Side-chain substitutions in a nanobody against a Myxococcales four-helix bundle protein

Target: MTTYELTVDMVRAMRPVLERIARQDPDLARQLRRAAASVPLNVAEGLPSRGRNRGAHLQRALGSARECVACLDVAGALGYASETLVADARARVDRCCAALWCLVHRPRW

Starting nanobody: QVQLVESGGGLVRTGGSLRLSCAASGSVSWLYVFKWYRQAPGLQREWIATIYNEDVTFYASSVEGRFTGSRENEETVYLYLNNLEPEDTAVYYCEVFDLRTFESYWGQGTQVTVSS

Modelled complex:
Amino acid sequence: MTTYELTVDMVRAMRPVLERIARQDPDLARQLRRAAASVPLNVAEGLPSRGRNRGAHLQRALGSARECVACLDVAGALGYASETLVADARARVDRCCAALWCLVHRPRW
Amino acid sequence: QVQLVESGGGLVRTGGSLRLSCAASGSVSWLYVFKWYRQAPGLQREWIATIYNEDVTFYASSVEGRFTGSRENEETVYLYLNNLEPEDTAVYYCEVFDLRTFESYWGQGTQVTVSS
């Protein structure tokens, strides 16, 4: 999978956990949904760009992916969704975080 | 803890090809980033590749176009060595960089020898 495909796959996989969170905390669900959607959108802008614009979009994508982690951790701590459902969604976000981290911090020479 | 086992090294003639593999054991995470290094006798260890997914594959200029990396799953990466030259003779090492802890784990290496 490409990084963009990973981010879209992560958004798709988010649907079950978003539905469970929304039943108990609509504000947290909205925050997670916004963060999740922001990841592929910023990747789509950043990857074909150059210089500072590329870096800015990829950094925003990484920040939004980390926000997804935080939203999922909060949902898990508050018991909004099962441990299994949270862990599955978290694993998909972790994959995006790692890919984005590598793109932001790539060796240059 | 993470243990890494490199394999696939050997003796080949100039122009030959090899496939190296690196397998991580233990609790596996998508937060692991795989890197390949090599060390020829008497020289310092040289970074040659960083591998995460299809479009996160970076290569040193010395091997770009000849070496290709791929990640099979959470645990396993490959490095395809093509058009090998005697200068590619080295011990090839795999590193896993854990993005959760920023710690590195290393394998013992696999020998690649390219004869003329």

The site spans the target's C-terminal helix around Asp94 to Leu103, the tail beyond it, and its N-terminus. All structures and binding changes here are predicted, not measured. Numbering is sequential along each chain, not an antibody scheme. Substitutions are always in the binder, and the template is the best design so far.

1. N53D, E54I, V56D and F97I. Binder Asn53 and Glu54 hydrogen-bond to the target's N-terminus, Val56 rests on target Ala99, Cys102 and Leu103, and Phe97 on Trp101. Bottom line: much poorer predicted binding. No reliable pose emerges; putting aspartate against a nonpolar patch is one plausible cause.

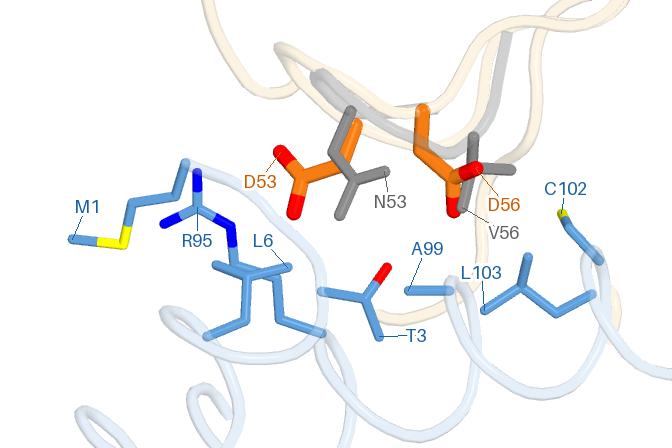
V56D and N53D overlaid on the template pose near Thr3, Ala99 and Leu103, with old side chains gray, new ones orange and target residues blue. Each close-up shows one of several predicted models, with close polar atoms joined by dashes; the text goes by what most predictions agree on, which may be fewer bonds.

2. Y52K and F58L. In CDR2, Tyr52 covers target Arg95, Ala98 and Ala99 and hydrogen-bonds to the Arg95 backbone, while Phe58 covers Cys102, Leu103 and Arg106. Our model suggests this greatly hinders recognition. The mutant cannot be placed confidently, perhaps because both rings leave the helix.

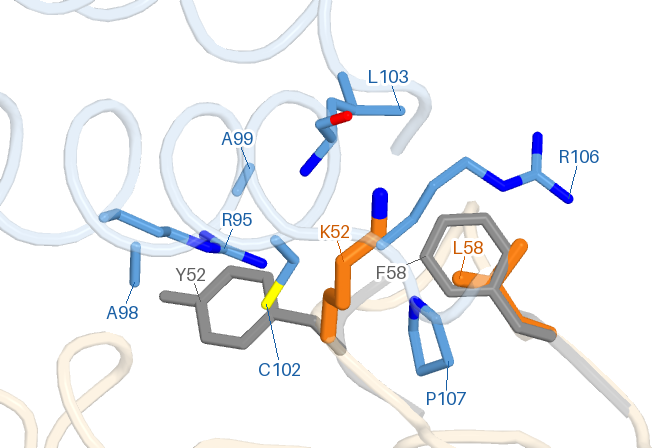
Y52K and F58L near target Arg95, Ala98 and Leu103.

3. D55N and F58L. Asp55 touches target Thr2 and hydrogen-bonds to Thr3; Phe58 lies over the helix end. Introducing these sharply lowers predicted affinity. The pose is uncertain, and F58L, shared with the previous mutant, becomes a suspect.

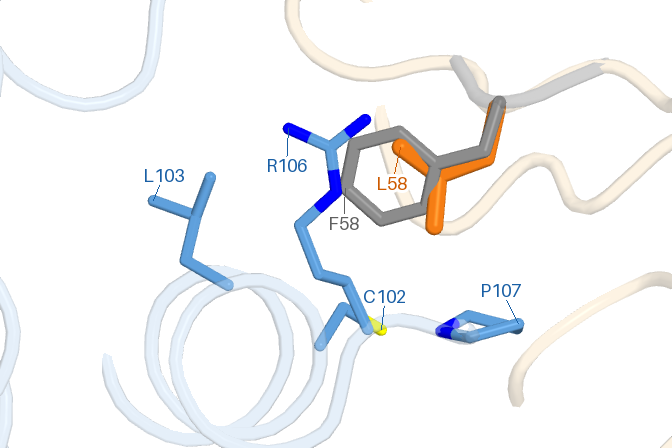
F58L beside target Cys102, Leu103 and Arg106.

4. W30F, V56I, F58T and L99I. Trp30 leans on target Arg95, Val56 and Phe58 share Cys102 and Leu103, and Leu99 in CDR3 meets Ala98 and Trp101. According to the prediction, this binder holds the target far worse. No dependable pose results. The least conservative substitution, F58T, may be responsible.

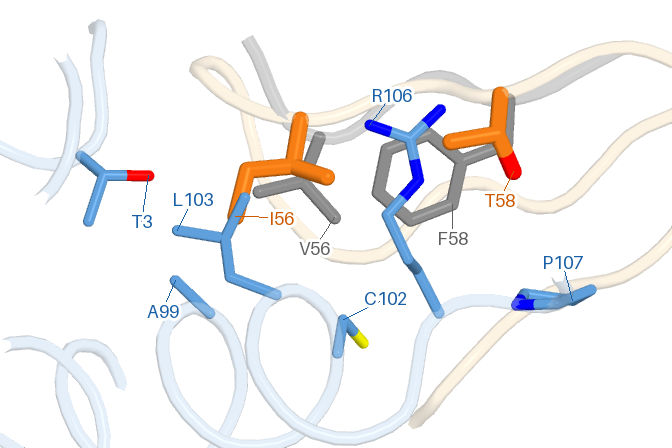
V56I and F58T near target Ala99, Cys102 and Leu103.

5. V28I, Y52G, N53E and F58H. Val28 has no lasting contact, Tyr52 and Phe58 lie on the helix, and Asn53 bonds to target Thr3. This mutant loses much of its predicted affinity. Its placement is unresolved; glycine presumably leaves a gap over the target's alanines.

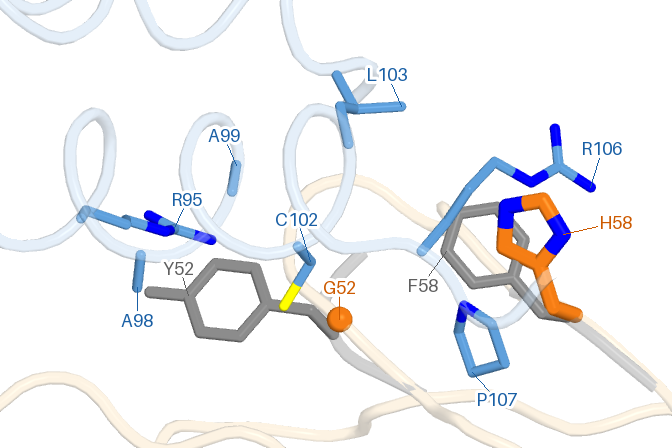
F58H and Y52G along target Arg95, Ala99 and Cys102.

6. D55G and L99K. Asp55 holds target Thr3, and Leu99 touches Ala98 and Trp101. Versus the template, this is probably a far weaker binder. No convincing pose appears. Lysine may suit that nonpolar surface poorly, though the glycine could also contribute.

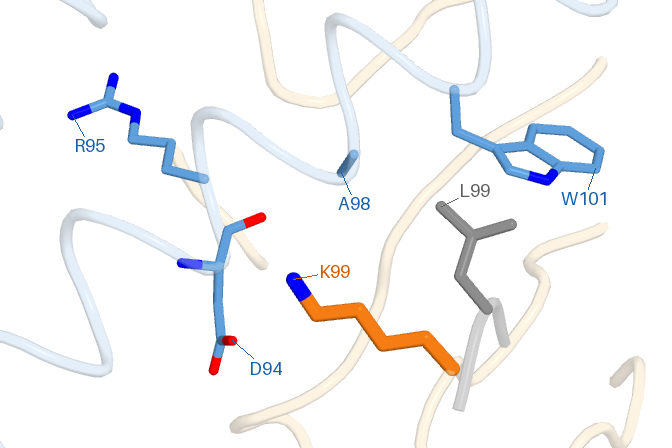
L99K near target Ala98 and Trp101.

7. L31V and L99G. Leu31 in CDR1 sits against target Asp94, and Leu99 against Ala98 and Trp101. Bottom line: poorer predicted binding. The binder adopts a different pose, with Val31 grazing Trp101 and Cys102, and Gly99 grazing Ala99 and Cys102. Losing the side chain at 99 likely removes an anchor.

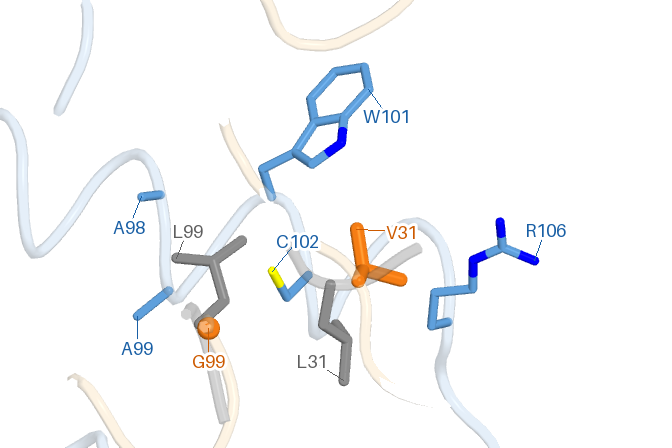
L99G and L31V near target Ala99, Trp101 and Cys102, with the old binder laid onto the new pose.

8. L31A and D98N. Leu31 contacts target Asp94; Asp98 has no steady partner. Our model suggests the pair enhances recognition, and it becomes the template. Ala31 only brushes Asp94 and Ala98, and Asn98 stays free, but binder Arg100 gains a salt bridge to Asp94, despite nearing target Arg90. Less bulk or less negative charge may allow that pairing.

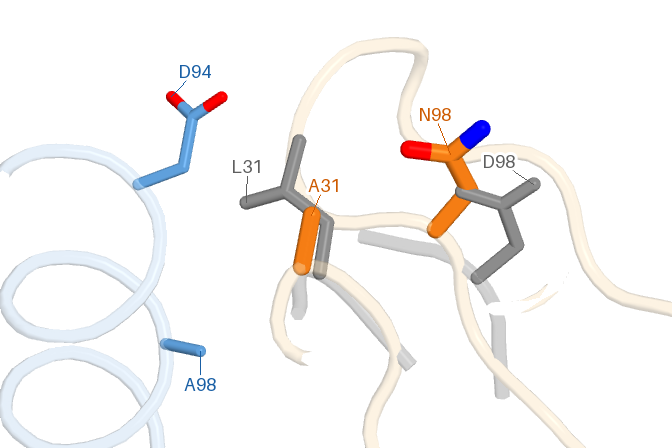
L31A and D98N with target Asp94 and Ala98.

9. N53A and F58Y. Asn53 hydrogen-bonds to target Thr3, and Phe58 covers Cys102, Leu103 and Arg106. Introducing these lowers predicted affinity drastically. Ala53 hardly reaches Met1, while Tyr58 bonds to the Cys102 backbone and lies on Arg106 and Pro107. The pose shifts, breaking the binder's Glu54, Val56 and Phe97 contacts with Thr2, Ala99 and Trp101, respectively. The new hydrogen bond apparently cannot compensate.

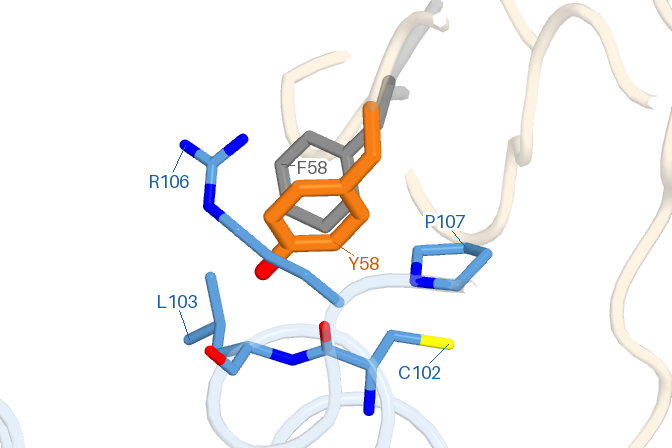
F58Y with target Cys102, Arg106 and Pro107.

10. F58Y and Y59A. Phe58 sits on the helix end, while Tyr59 makes no regular target contact. According to the prediction, the binder becomes much worse at holding the target. No trustworthy pose remains. This points toward the added hydroxyl at 58, although Tyr59 could be supporting the loop.

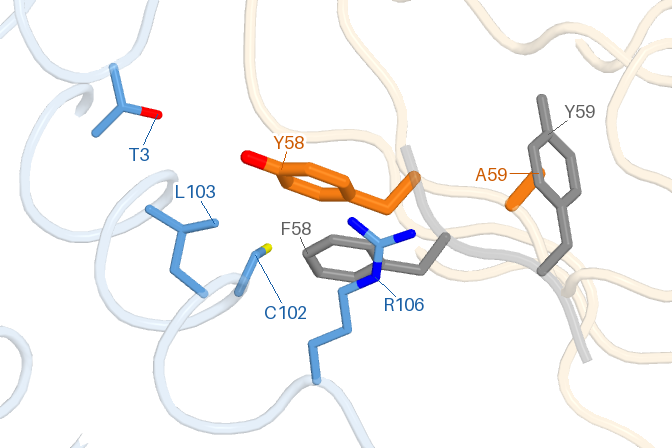
F58Y and Y59A near target Cys102, Leu103 and Arg106.

11. F58Y and L99E. Phe58 contacts target Cys102, Leu103 and Arg106; Leu99 contacts Ala98 and Trp101. This mutant suffers a large predicted loss of affinity. Its pose is undetermined. Besides the recurring tyrosine, glutamate might be repelled by target Asp94.

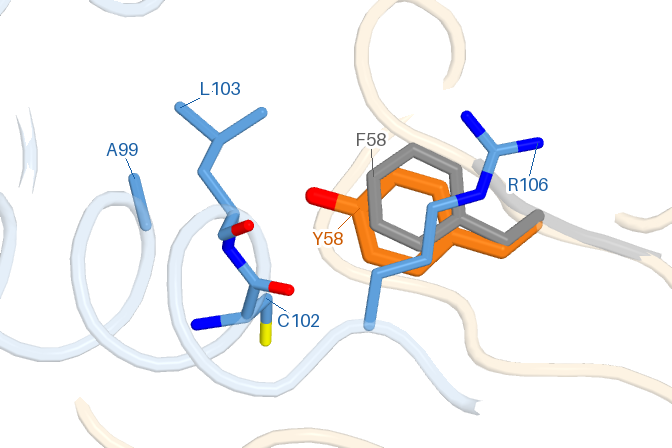
F58Y near target Ala99, Cys102 and Leu103.

12. N53P, F58L, Y59F and R100T. Asn53 bonds to target Thr3, Phe58 covers the helix end, Tyr59 has no partner, and Arg100 pairs with Asp94. Against the template, this is probably much the weaker binder. It has no credible pose, possibly because proline distorts CDR2 just as Phe58 is lost.

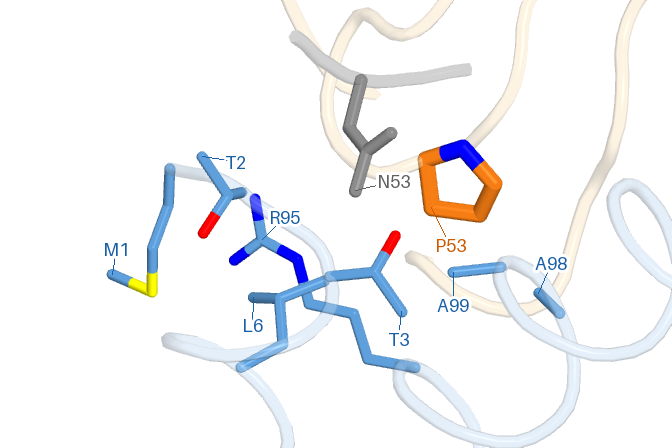
N53P near target Met1, Thr3 and Leu6.

13. Y52K, F58D, F97S and F102W. Tyr52 and Phe58 lie along the helix, and binder Phe97 and Phe102 touch target Trp101. Bottom line: far poorer predicted binding. The model settles on no pose, plausibly because so much aromatic surface turns polar.

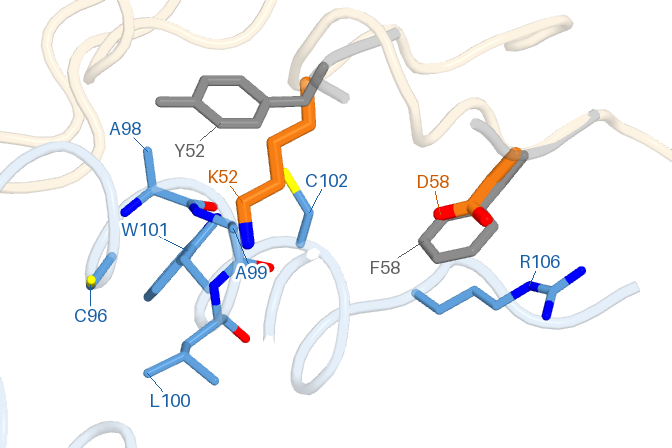
Y52K and F58D near target Ala98, Ala99 and Cys102.

14. L99Y and F102D. Both old residues touch target Trp101, and Leu99 also meets Ala98. Our model suggests enhanced recognition, so both enter the template. Tyr99 spans Asp94, Cys97, Ala98 and Trp101 and hydrogen-bonds to Asp94, while Asp102 loses contact. Binder Glu54 also regains a backbone bond with Met1. Tyrosine's broad ring and polar tip likely suit this mixed surface, though the substitutions are not tested separately.

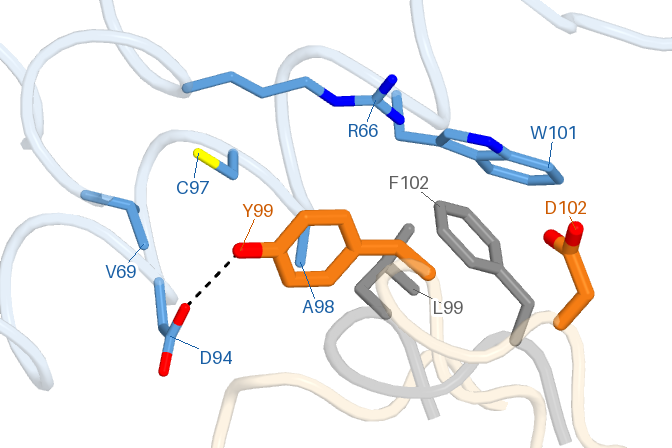
L99Y and F102D with target Asp94, Cys97, Ala98 and Trp101.

15. N53H and R100Y. Asn53 now bonds to target Met1 and Thr3 and touches Leu6; Arg100 pairs with Asp94. Introducing these keeps predicted affinity about level, and the template stays. His53 rests on Thr3, while Tyr100 touches Val69 and hydrogen-bonds to Asp73. Binder Lys35 gains Trp101 and Tyr52 gains Cys102, but Glu54 releases the N-terminus. Gains and losses seem to cancel.

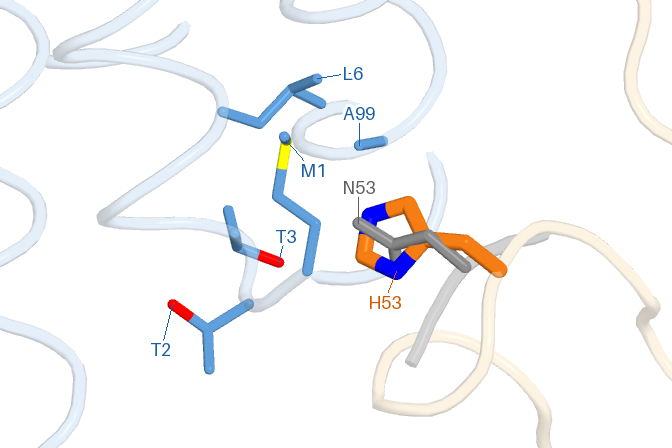
N53H beside target Met1, Thr2 and Thr3.

16. A31G, T50I, D55S and R100P. Ala31 and Arg100 contact target Asp94, Thr50 touches Cys102, and Asp55 bonds to Thr3. According to the prediction, the binder holds the target less well. Ile50 keeps Cys102 and Pro100 reaches Val69 and Cys97, but Gly31 and Ser55 only skim the surface. New packing elsewhere apparently fails to offset losing the salt bridge and the hydrogen bonds to Thr3 and Arg95.

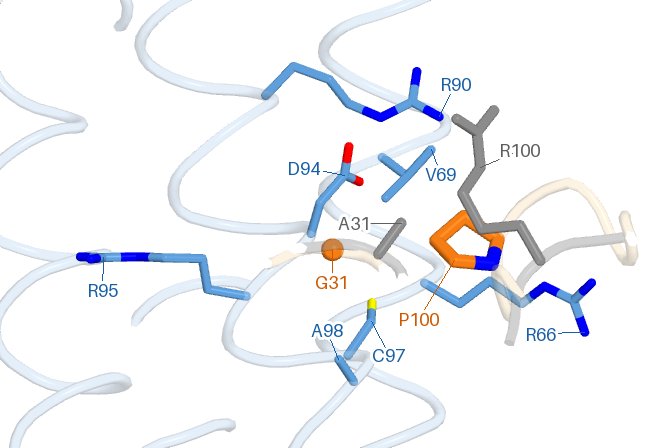
R100P and A31G near target Val69, Asp94 and Cys97.

17. F58V and R100D. Phe58 covers target Cys102, Leu103 and Arg106, and Arg100 pairs with Asp94. This mutant loses predicted affinity heavily. No firm pose is found. Valine probably covers too little, and aspartate would face an acidic former partner.

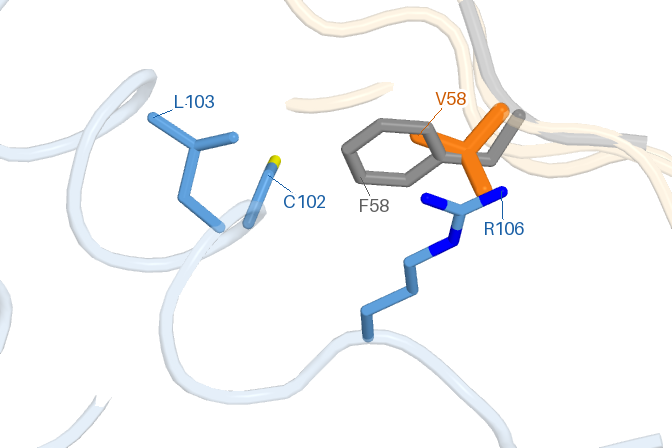
F58V beside target Cys102, Leu103 and Arg106.

18. Y52F, D55T, T57V and D102Q. Tyr52 bonds to the target's Arg95 backbone and Asp55 to Thr3; Thr57 and Asp102 lack steady contacts. Versus the template, this is probably the stronger binder, and all are kept. Phe52 still covers Arg95, Ala98 and Ala99, Val57 stays free, and Gln102 brushes Trp101. Thr55 touches Thr2 and bonds to the Met1 backbone, Glu54 bonds to Met1 differently, and Asn53 loses its hydrogen bonds. The contacts do not clearly explain the gain.

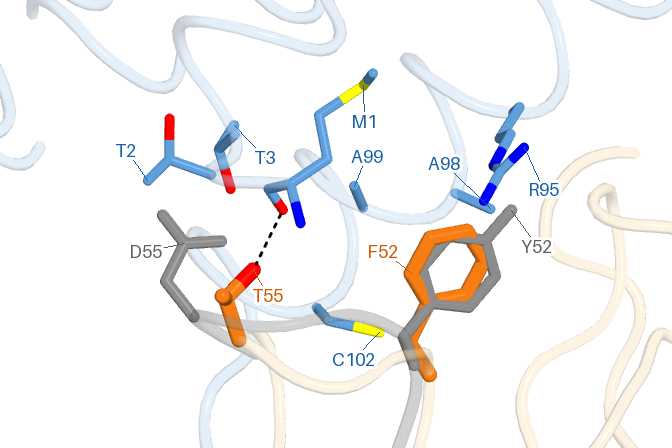
Y52F and D55T with target Met1, Thr2, Arg95 and Ala99.

The best design carries L31A, Y52F, D55T, T57V, D98N, L99Y and F102Q. It has a confidently modelled interface and is predicted to bind far better than the start.

Final sequence: QVQLVESGGGLVRTGGSLRLSCAASGSVSWAYVFKWYRQAPGLQREWIATIFNETVVFYASSVEGRFTGSRENEETVYLYLNNLEPEDTAVYYCEVFNYRTQESYWGQGTQVTVSS

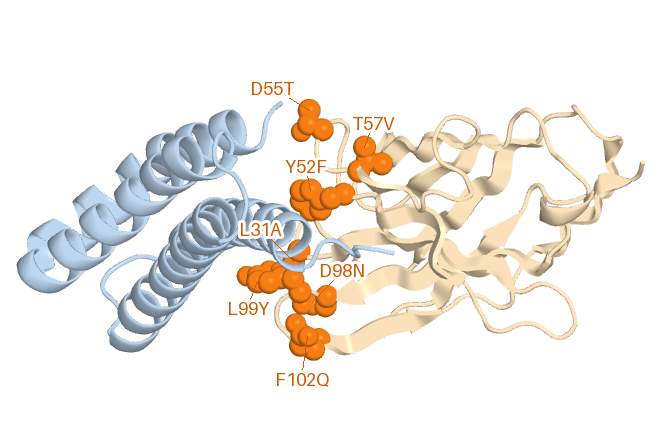
The final complex, with the target pale blue, the binder pale orange and side chains differing from the start as orange spheres.

For this target, the predictions favor aromatic cover along the C-terminal helix. Keep binder Phe58 over Cys102, Leu103 and Arg106: every mutant replacing it, even with tyrosine, fares far worse, although none changes it alone. Position 52 appears to need a ring over Ala98 and Ala99, but no hydroxyl. Tyrosine at 99 can both pack against Trp101 and bond to Asp94. Trp30, Val33, Trp47, Val56 and Phe97 supply the surrounding packing.

The edges look more permissive. Alanine suffices at 31, polar residues at 54 and 55 can hold the target's N-terminal backbone, and position 102 needs no ring. Arg100 finds an acidic partner, ultimately target Asp73, though tyrosine also appears tolerable there. The predictions argue against charges at binder positions 52, 56, 58 and 99, and against glycine at 52 or 99.